Side-chain substitutions in a minibinder against a YdhG-like protein

The target was a bacterial YdhG-like domain-containing protein.

Target sequence: MTMAGNKTQPTDASVEAFLAAIPDPVRREDCRRVAAMMQAATGAPPVMWGAAIVGFGCYRYTYASGRTGDWPVIGFSPRKNDLTLYLMPGFEQHADRLARLGRHKTGKSCLYLKKLADVDLAVLRDLVEWSVQAMAPQRIDTPSR

Starting binder sequence: GEEYSEYSDPEDVRKAEKLMAPYRKKYRAYLEGKVSLKTALEAAEEMVEILPQYGLNAPKSLRKALKELEEKFKQ

Modelled complex:
Amino acid sequence: MTMAGNKTQPTDASVEAFLAAIPDPVRREDCRRVAAMMQAATGAPPVMWGAAIVGFGCYRYTYASGRTGDWPVIGFSPRKNDLTLYLMPGFEQHADRLARLGRHKTGKSCLYLKKLADVDLAVLRDLVEWSVQAMAPQRIDTPSR
Amino acid sequence: GEEYSEYSDPEDVRKAEKLMAPYRKKYRAYLEGKVSLKTALEAAEEMVEILPQYGLNAPKSLRKALKELEEKFKQ
């Protein structure tokens, strides 16, 4: 139970219900805008991955052990202190875009925003689109369009 | 740096410690020679898959251990 039951996986849970339950209207609208951006970039509908990640598309990776796993091509999670975007290729080649983005923090594959009003949406769209294209060789889902 | 230096919420630290406990036990057993390298590697890989479900980053020790285990496994 422990390992299989805790793994982040796509679910049948309603993304709309998840978004509608976000109490802060600014955060809720920011999430809807990010979702629209990611759906446009991937051609894939939003899917809940576990309880807290809204993901788009699917790619397969192989761990060093030989185990495989599936992850969303791109996704986001509204967290207590930030809006986290998961850009799986990371940011190594994006210093120029990050410098123009506006207020943010990064981890290895995470972009942390306080709110979309703090960032240049055209730059964010470029990052999202680049991240989706970079994942294309590993992508296994079929875009709707 | 601190194990949870990238965490800002004490409740998240407590949640991460609870989720990490089975992995830490297995990693200790690996260091003691009681569990294989592959078993330890798989435990670390699975832990990385679990934490995002709870909105949590991988703690520093997990990321470091995974890198080292991967290197040894590839040799």

Binding was never measured, and every structure and outcome described here is a computed prediction.

The first step changed E to L at position 45, in the binder's second helix. With this substitution in place, the binder was predicted to fall far short of its parent, the starting design. E45 had rested against target Y63, hydrogen-bonded to S65 and the backbone of A64 and S65, and formed a salt bridge with R67. Leucine's side chain can make none of those polar bonds, which probably explains why the variant could not be placed reliably on the target.

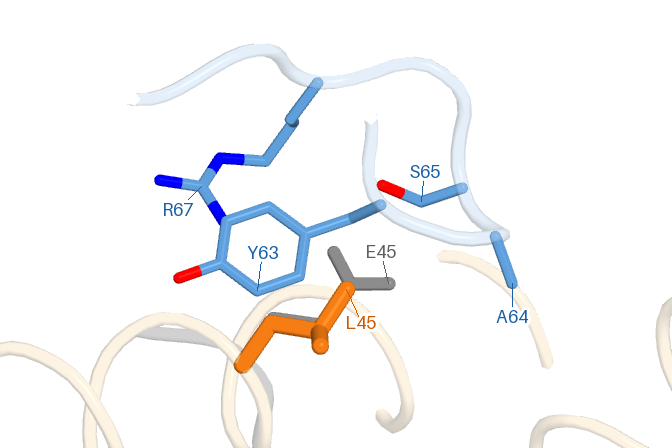
E to L at binder position 45, overlaid on the parent's pose near target Y63, A64, S65 and R67, with the old side chain gray, the new one orange and target residues blue. Dashes in these pictures mark polar contacts in a single prediction; some don't hold up in repeat predictions, and the text doesn't count them.

Step two changed L to F at position 41, in the same helix. Following this substitution, the target was expected to be bound far worse than by the parent. L41 had lain against the target's A64 and S65 loop, whereas the variant had no dependable pose. An aromatic ring may have been too bulky there.

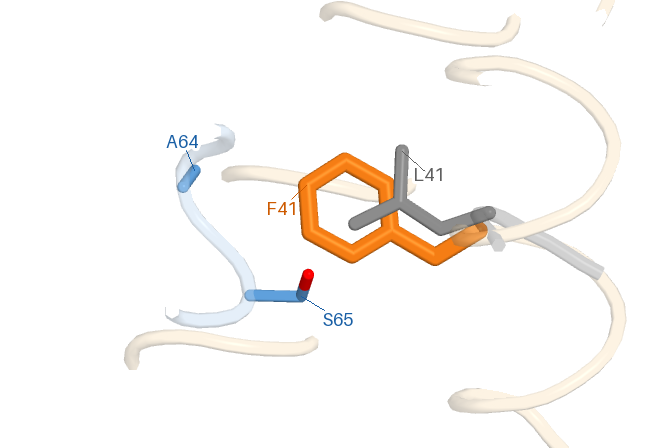
L to F at binder position 41, with target A64 and S65.

Step three changed L to V at position 41. Predicted binding went up, and this variant became the parent. Valine only grazed target S65, but binder Y7 gained contact with target K105, and binder P52 a backbone hydrogen bond to target Y86, although some contacts with target K80, N81 and R67 disappeared. Taken with the phenylalanine result, this suggested that a smaller residue let the binder settle better elsewhere.

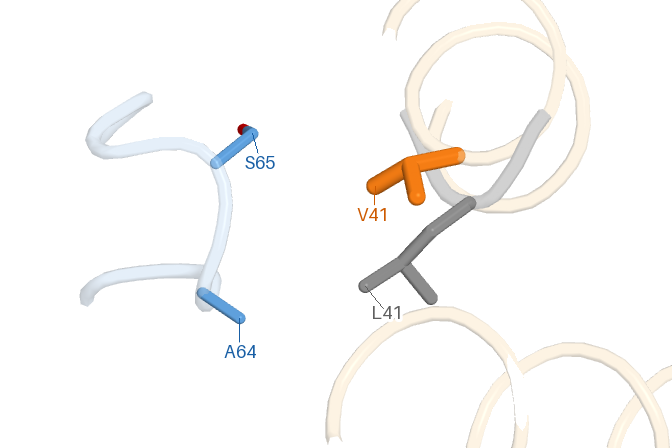
L to V at binder position 41, with target A64 and S65.

Step four changed Y to W at position 7, in the binder's N-terminal loop. Binding was expected to decrease relative to the parent. Y7 had nestled among target D82, H104, K105, Y112 and K114 and hydrogen-bonded to R103. Tryptophan gave up that bond and D82, but packed against R103 and L113 and bonded to N81 through its backbone. Binder P52 lost its bond to target Y86, so fitting the larger ring may have carried a cost elsewhere.

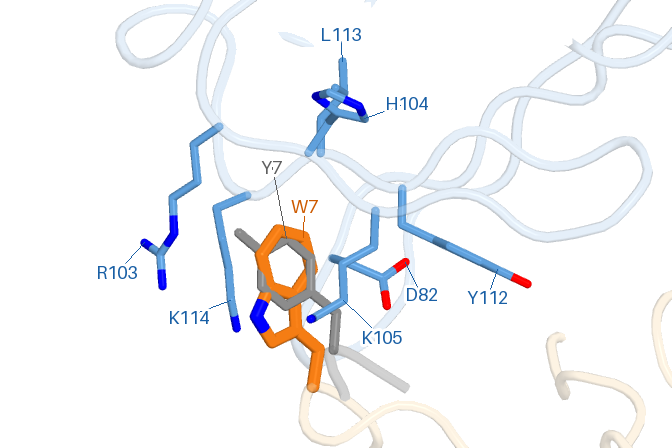
Y to W at binder position 7, with target D82, R103, H104, K105, Y112, L113 and K114.

Step five combined Y to S at position 54, in the second helix, with F to L at position 73, in the third. The result was a large decline in predicted binding. Y54 had only brushed target N6 and R79, while F73 had covered A64 and S65. With both rings gone no convincing pose emerged, and neither substitution could be blamed separately.

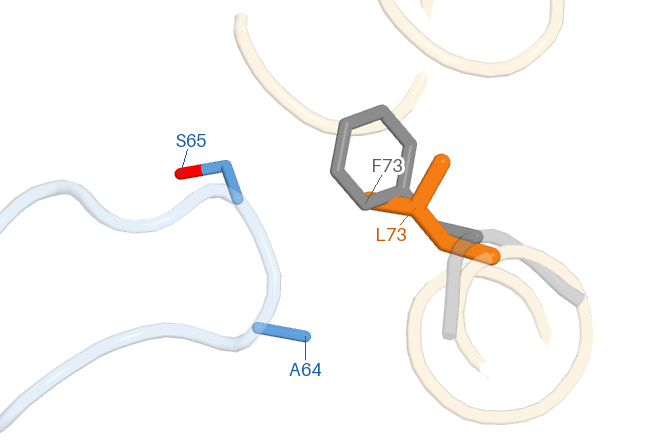
F to L at binder position 73, overlaid on the parent's pose near target A64 and S65.

Step six paired S to F at position 8 with E to I at position 42. With both in place, the modelled binder underperformed the parent. S8 had lightly touched target N81, D82 and Y112, but phenylalanine found no lasting partner. Isoleucine leaned on target R67, where E42 had made no consistent contact, and binder Q53 lost several hydrogen bonds to the target backbone.

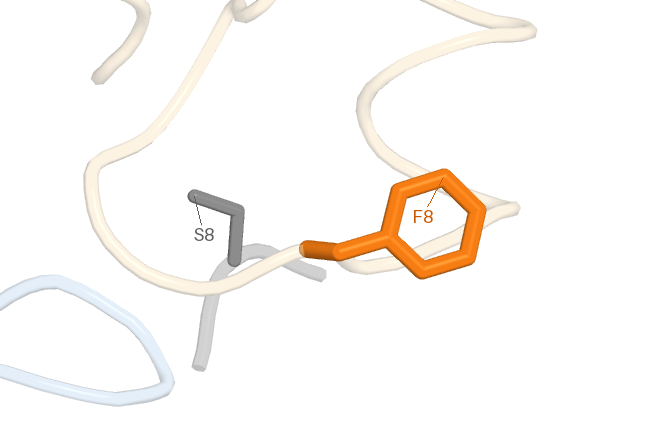
S to F at binder position 8, with the old binder overlaid on the new pose and no target residue near enough to draw.

Step seven changed E to I at position 42 alone. The target was predicted to be bound worse than by the parent. Isoleucine again met target R67, while the contacts of binder Y7 with target K105 and binder P52 with target Y86 were lost. This substitution was thus unfavorable by itself, and its added nonpolar contact apparently did not repay the disturbance.

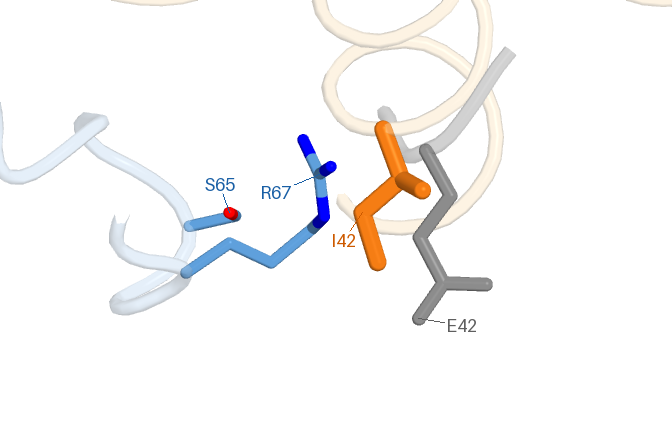
E to I at binder position 42, with target S65 and R67.

Step eight changed F to I at position 73. Predicted binding stayed about level, and the parent was retained. Isoleucine kept the contact with target A64 but not S65, while binder Y7 reached target L113 and binder P52 packed against target Y86. An aromatic ring did not seem essential at position 73.

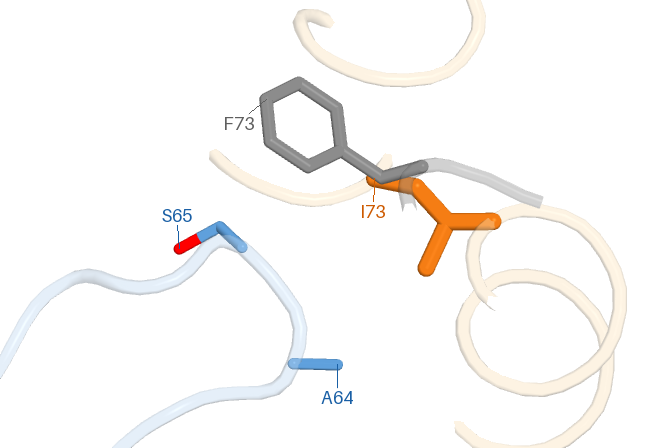
F to I at binder position 73, with target A64 and S65.

Step nine changed Y to F at position 54. Binding was expected to increase, and the variant, carrying V41 and F54, became the parent. Removing the hydroxyl left only a faint contact with target R79, so the position's own contacts did not explain the gain. Elsewhere, binder Y23 and E46 formed hydrogen bonds to target N6, and E46 replaced binder E49 in a salt bridge with target R67.

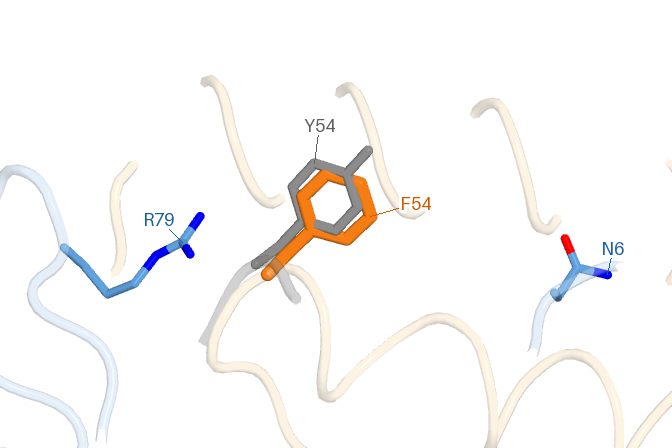
Y to F at binder position 54, with target N6 and R79.

Step ten introduced S to F at position 8 alone and brought a decline in predicted binding. Serine had only skimmed target N81 and D82, whereas phenylalanine bonded to N81 through its backbone and packed against Y112. However, binder S5, E6 and Y7 lost their respective contacts with target Y112, K105 and H104. The ring may have unsettled its neighbors in the loop.

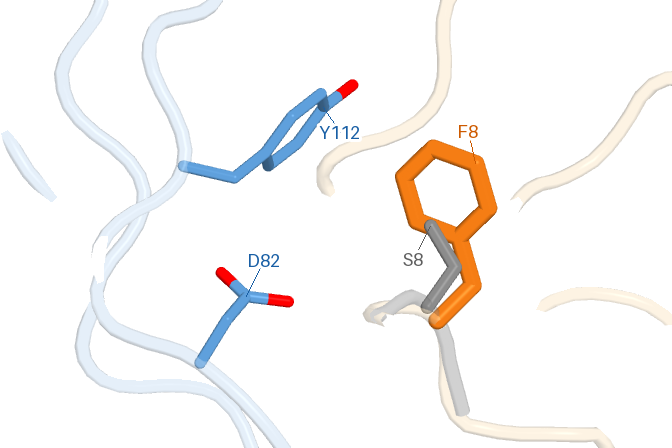
S to F at binder position 8, with target D82 and Y112.

Step eleven combined Y to H at position 7 with F to W at position 73. With these in place, the binder was predicted to trail the parent by a wide margin. Histidine kept target K105 and Y112 and gained a backbone bond to N81, but lost D82, R103, H104 and K114. Tryptophan still covered target A64 and S65 and added a hydrogen bond to A64's backbone. The depleted site around position 7 was a plausible cause, though the substitutions were not separated.

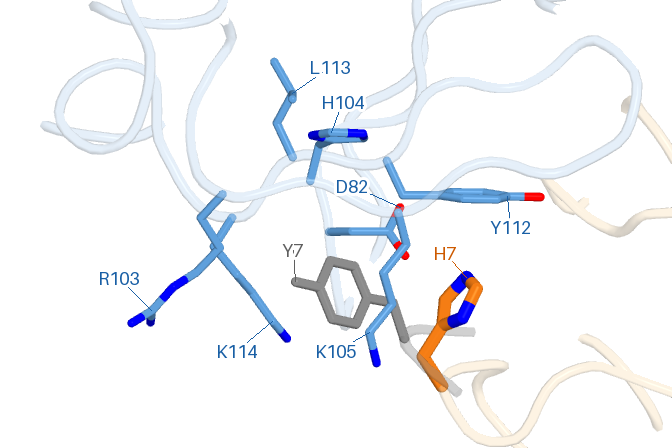
Y to H at binder position 7, with target D82, R103, H104, K105, Y112, L113 and K114.

Step twelve paired D to Y at position 9 with R to Q at position 63. Following these substitutions, the target was expected to be bound far worse. D9 had lain against target K80, a suitable neighbor for an acid, while tyrosine turned to N81 and hydrogen-bonded to K114. Binder R63, in the third helix, had packed against target K108, which glutamine hardly reached. Binder Y7 also lost its bond to target R103. Either substitution could have been responsible.

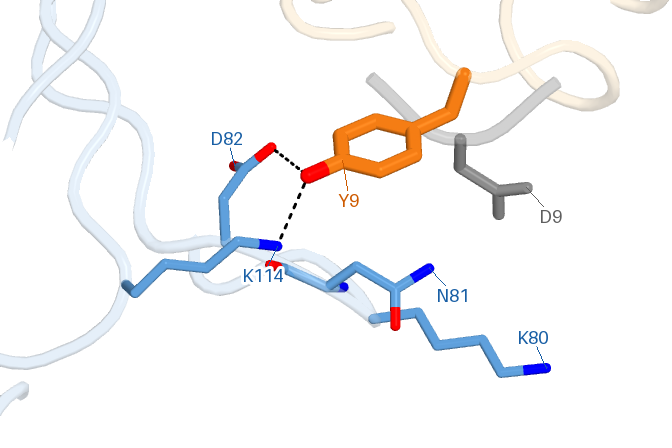
D to Y at binder position 9, with target K80, N81, D82 and K114.

Step thirteen combined E to R at position 42 with F to M at position 73. Predicted binding went down sharply, and no trustworthy pose was found. E42 had been in slight contact with target S65 and R67, and F73 had rested on A64 and S65. The pair reversed a charge near R67 and traded a rigid ring for a flexible chain, but their separate effects were unknown.

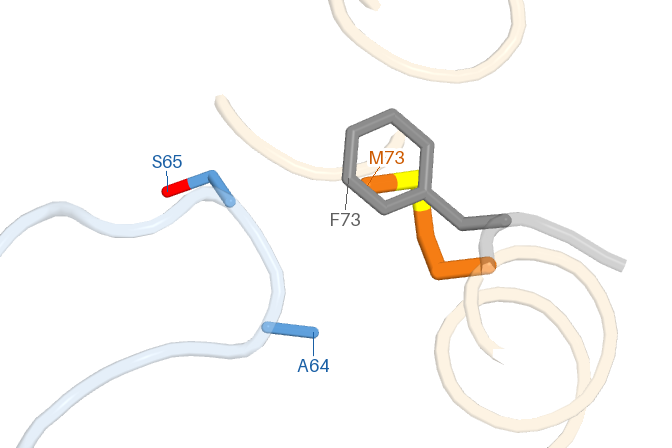
F to M at binder position 73, with target A64 and S65.

Step fourteen returned to E to I at position 42, now on the parent containing F54. Binding was expected to decrease. Glutamate's light touch on target S65 and R67 gave way to packing against R67, while binder Y7 lost target H104 and binder E46 lost target N6. In both parents, then, isoleucine gained a local contact as more distant ones slipped.

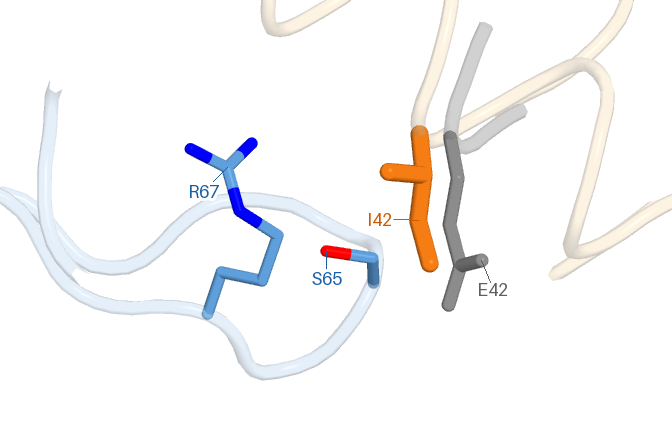
E to I at binder position 42, with target S65 and R67.

Step fifteen introduced Y to F at position 7 and produced a large decline in predicted binding. Phenylalanine still packed against target D82, K105, Y112 and K114, but lost H104 and, having no hydroxyl, the hydrogen bond to R103. The same small deletion that was favored at position 54 was costly here, probably because this tyrosine was anchoring the loop to R103 and H104.

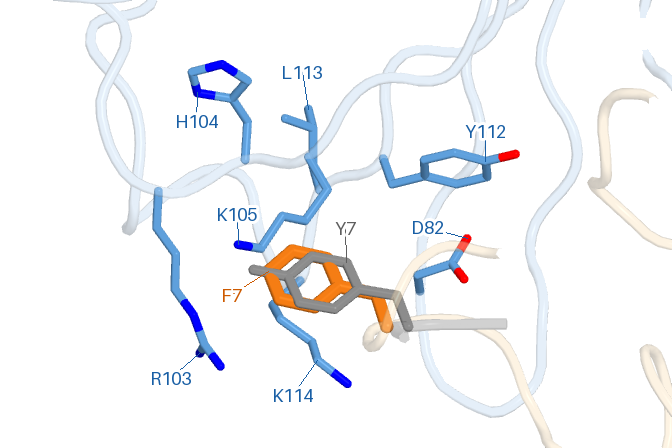
Y to F at binder position 7, with target D82, R103, H104, K105, Y112, L113 and K114.

Step sixteen combined Y to W at position 7 with P to M at position 52, in the second helix. With both in place, the binder was predicted to outbind the parent, and both were carried forward. Tryptophan made the same contacts as in step four. Proline had packed against target W71 and bonded to Y86 through its backbone; methionine kept both and also packed against Y86 and M88, a hydrophobic patch suited to a long, flexible side chain. The bond to Y86, lost in step four, survived this time. Methionine was never tried alone and the parent had changed since then, so the gain could be assigned only to the pair.

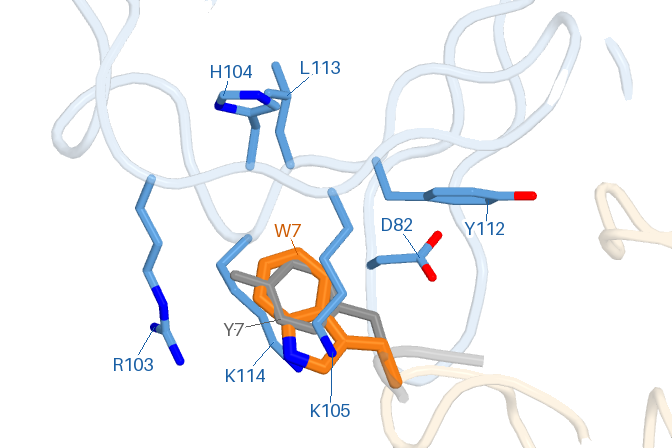
Y to W at binder position 7, with target D82, R103, H104, K105, Y112, L113 and K114.

Step seventeen paired D to H at position 12, in the first helix, with E to R at position 42. The target was expected to be bound about as well as by the parent, which was retained. Histidine gave up D12's salt bridge and scarcely touched target R79, while arginine put a positive charge near target R67, which E42 had only brushed. Both looked electrostatically unfavorable, so the contacts did not explain the level result.

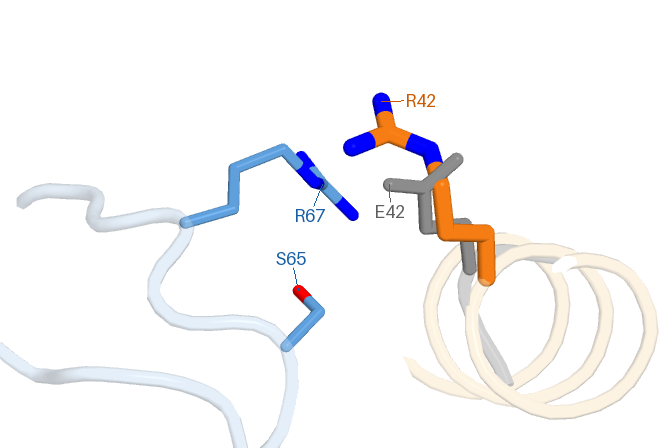
E to R at binder position 42, with target S65 and R67.

Step eighteen changed W to F at position 7. Predicted binding went down. Phenylalanine kept target K105, Y112 and K114 and picked up D82, but lost R103, H104, L113 and the backbone bond to N81. As in step fifteen, the smaller ring seemed unable to span the site.

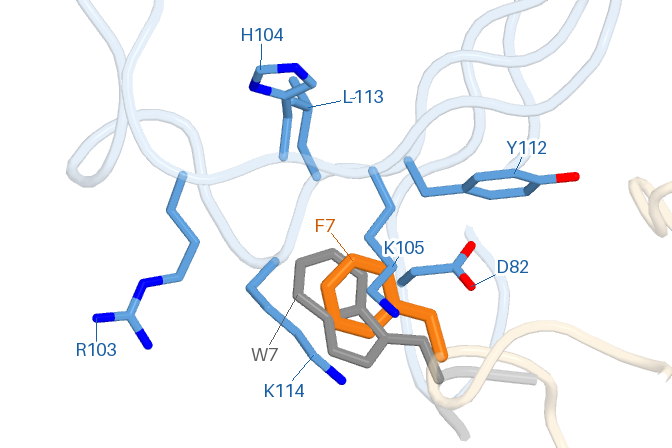
W to F at binder position 7, with target D82, R103, H104, K105, Y112, L113 and K114.

The best design overall came from step sixteen and carried W7, V41, M52 and F54. It was predicted to bind far better than the starting design, with a confidently modelled interface.

Final binder sequence: GEEYSEWSDPEDVRKAEKLMAPYRKKYRAYLEGKVSLKTAVEAAEEMVEILMQFGLNAPKSLRKALKELEEKFKQ

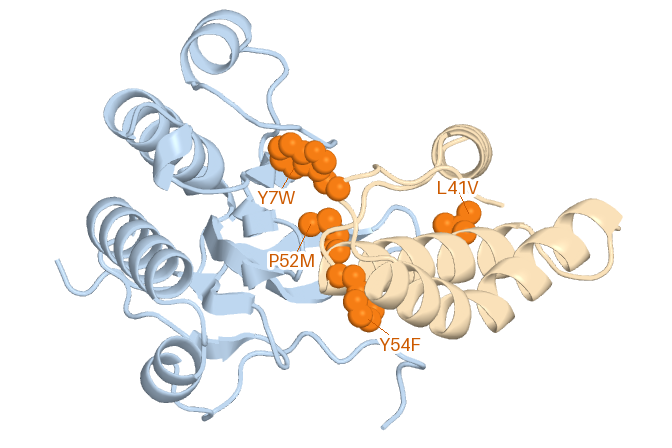
The final complex, with the target pale blue, the binder pale orange and side chains that differ from the start shown as orange spheres.

The predictions favored a large aromatic residue at binder position 7, able to reach target R103 and H104 as well as K105, Y112 and K114. Tyrosine served, and tryptophan was favored alongside M52, whose hydrophobic side chain lay against target W71, Y86 and M88. They also favored keeping glutamate at position 45 to bond with the target's 63 to 67 segment, where binder E46 and E49 joined it around R67. In the final model, binder E6, D9 and D12 met target K105, K80 and R79, and binder G55 and N57 bonded to target Y112, though none was tested alone.

Around these contacts, the predictions favored a small hydrophobic residue at position 41 and phenylalanine over tyrosine at 54, and accepted either phenylalanine or isoleucine at 73. They disfavored phenylalanine at 7, 8 and 41, isoleucine at 42 and leucine at 45. A new local contact was often a poor guide when established contacts elsewhere were lost with it.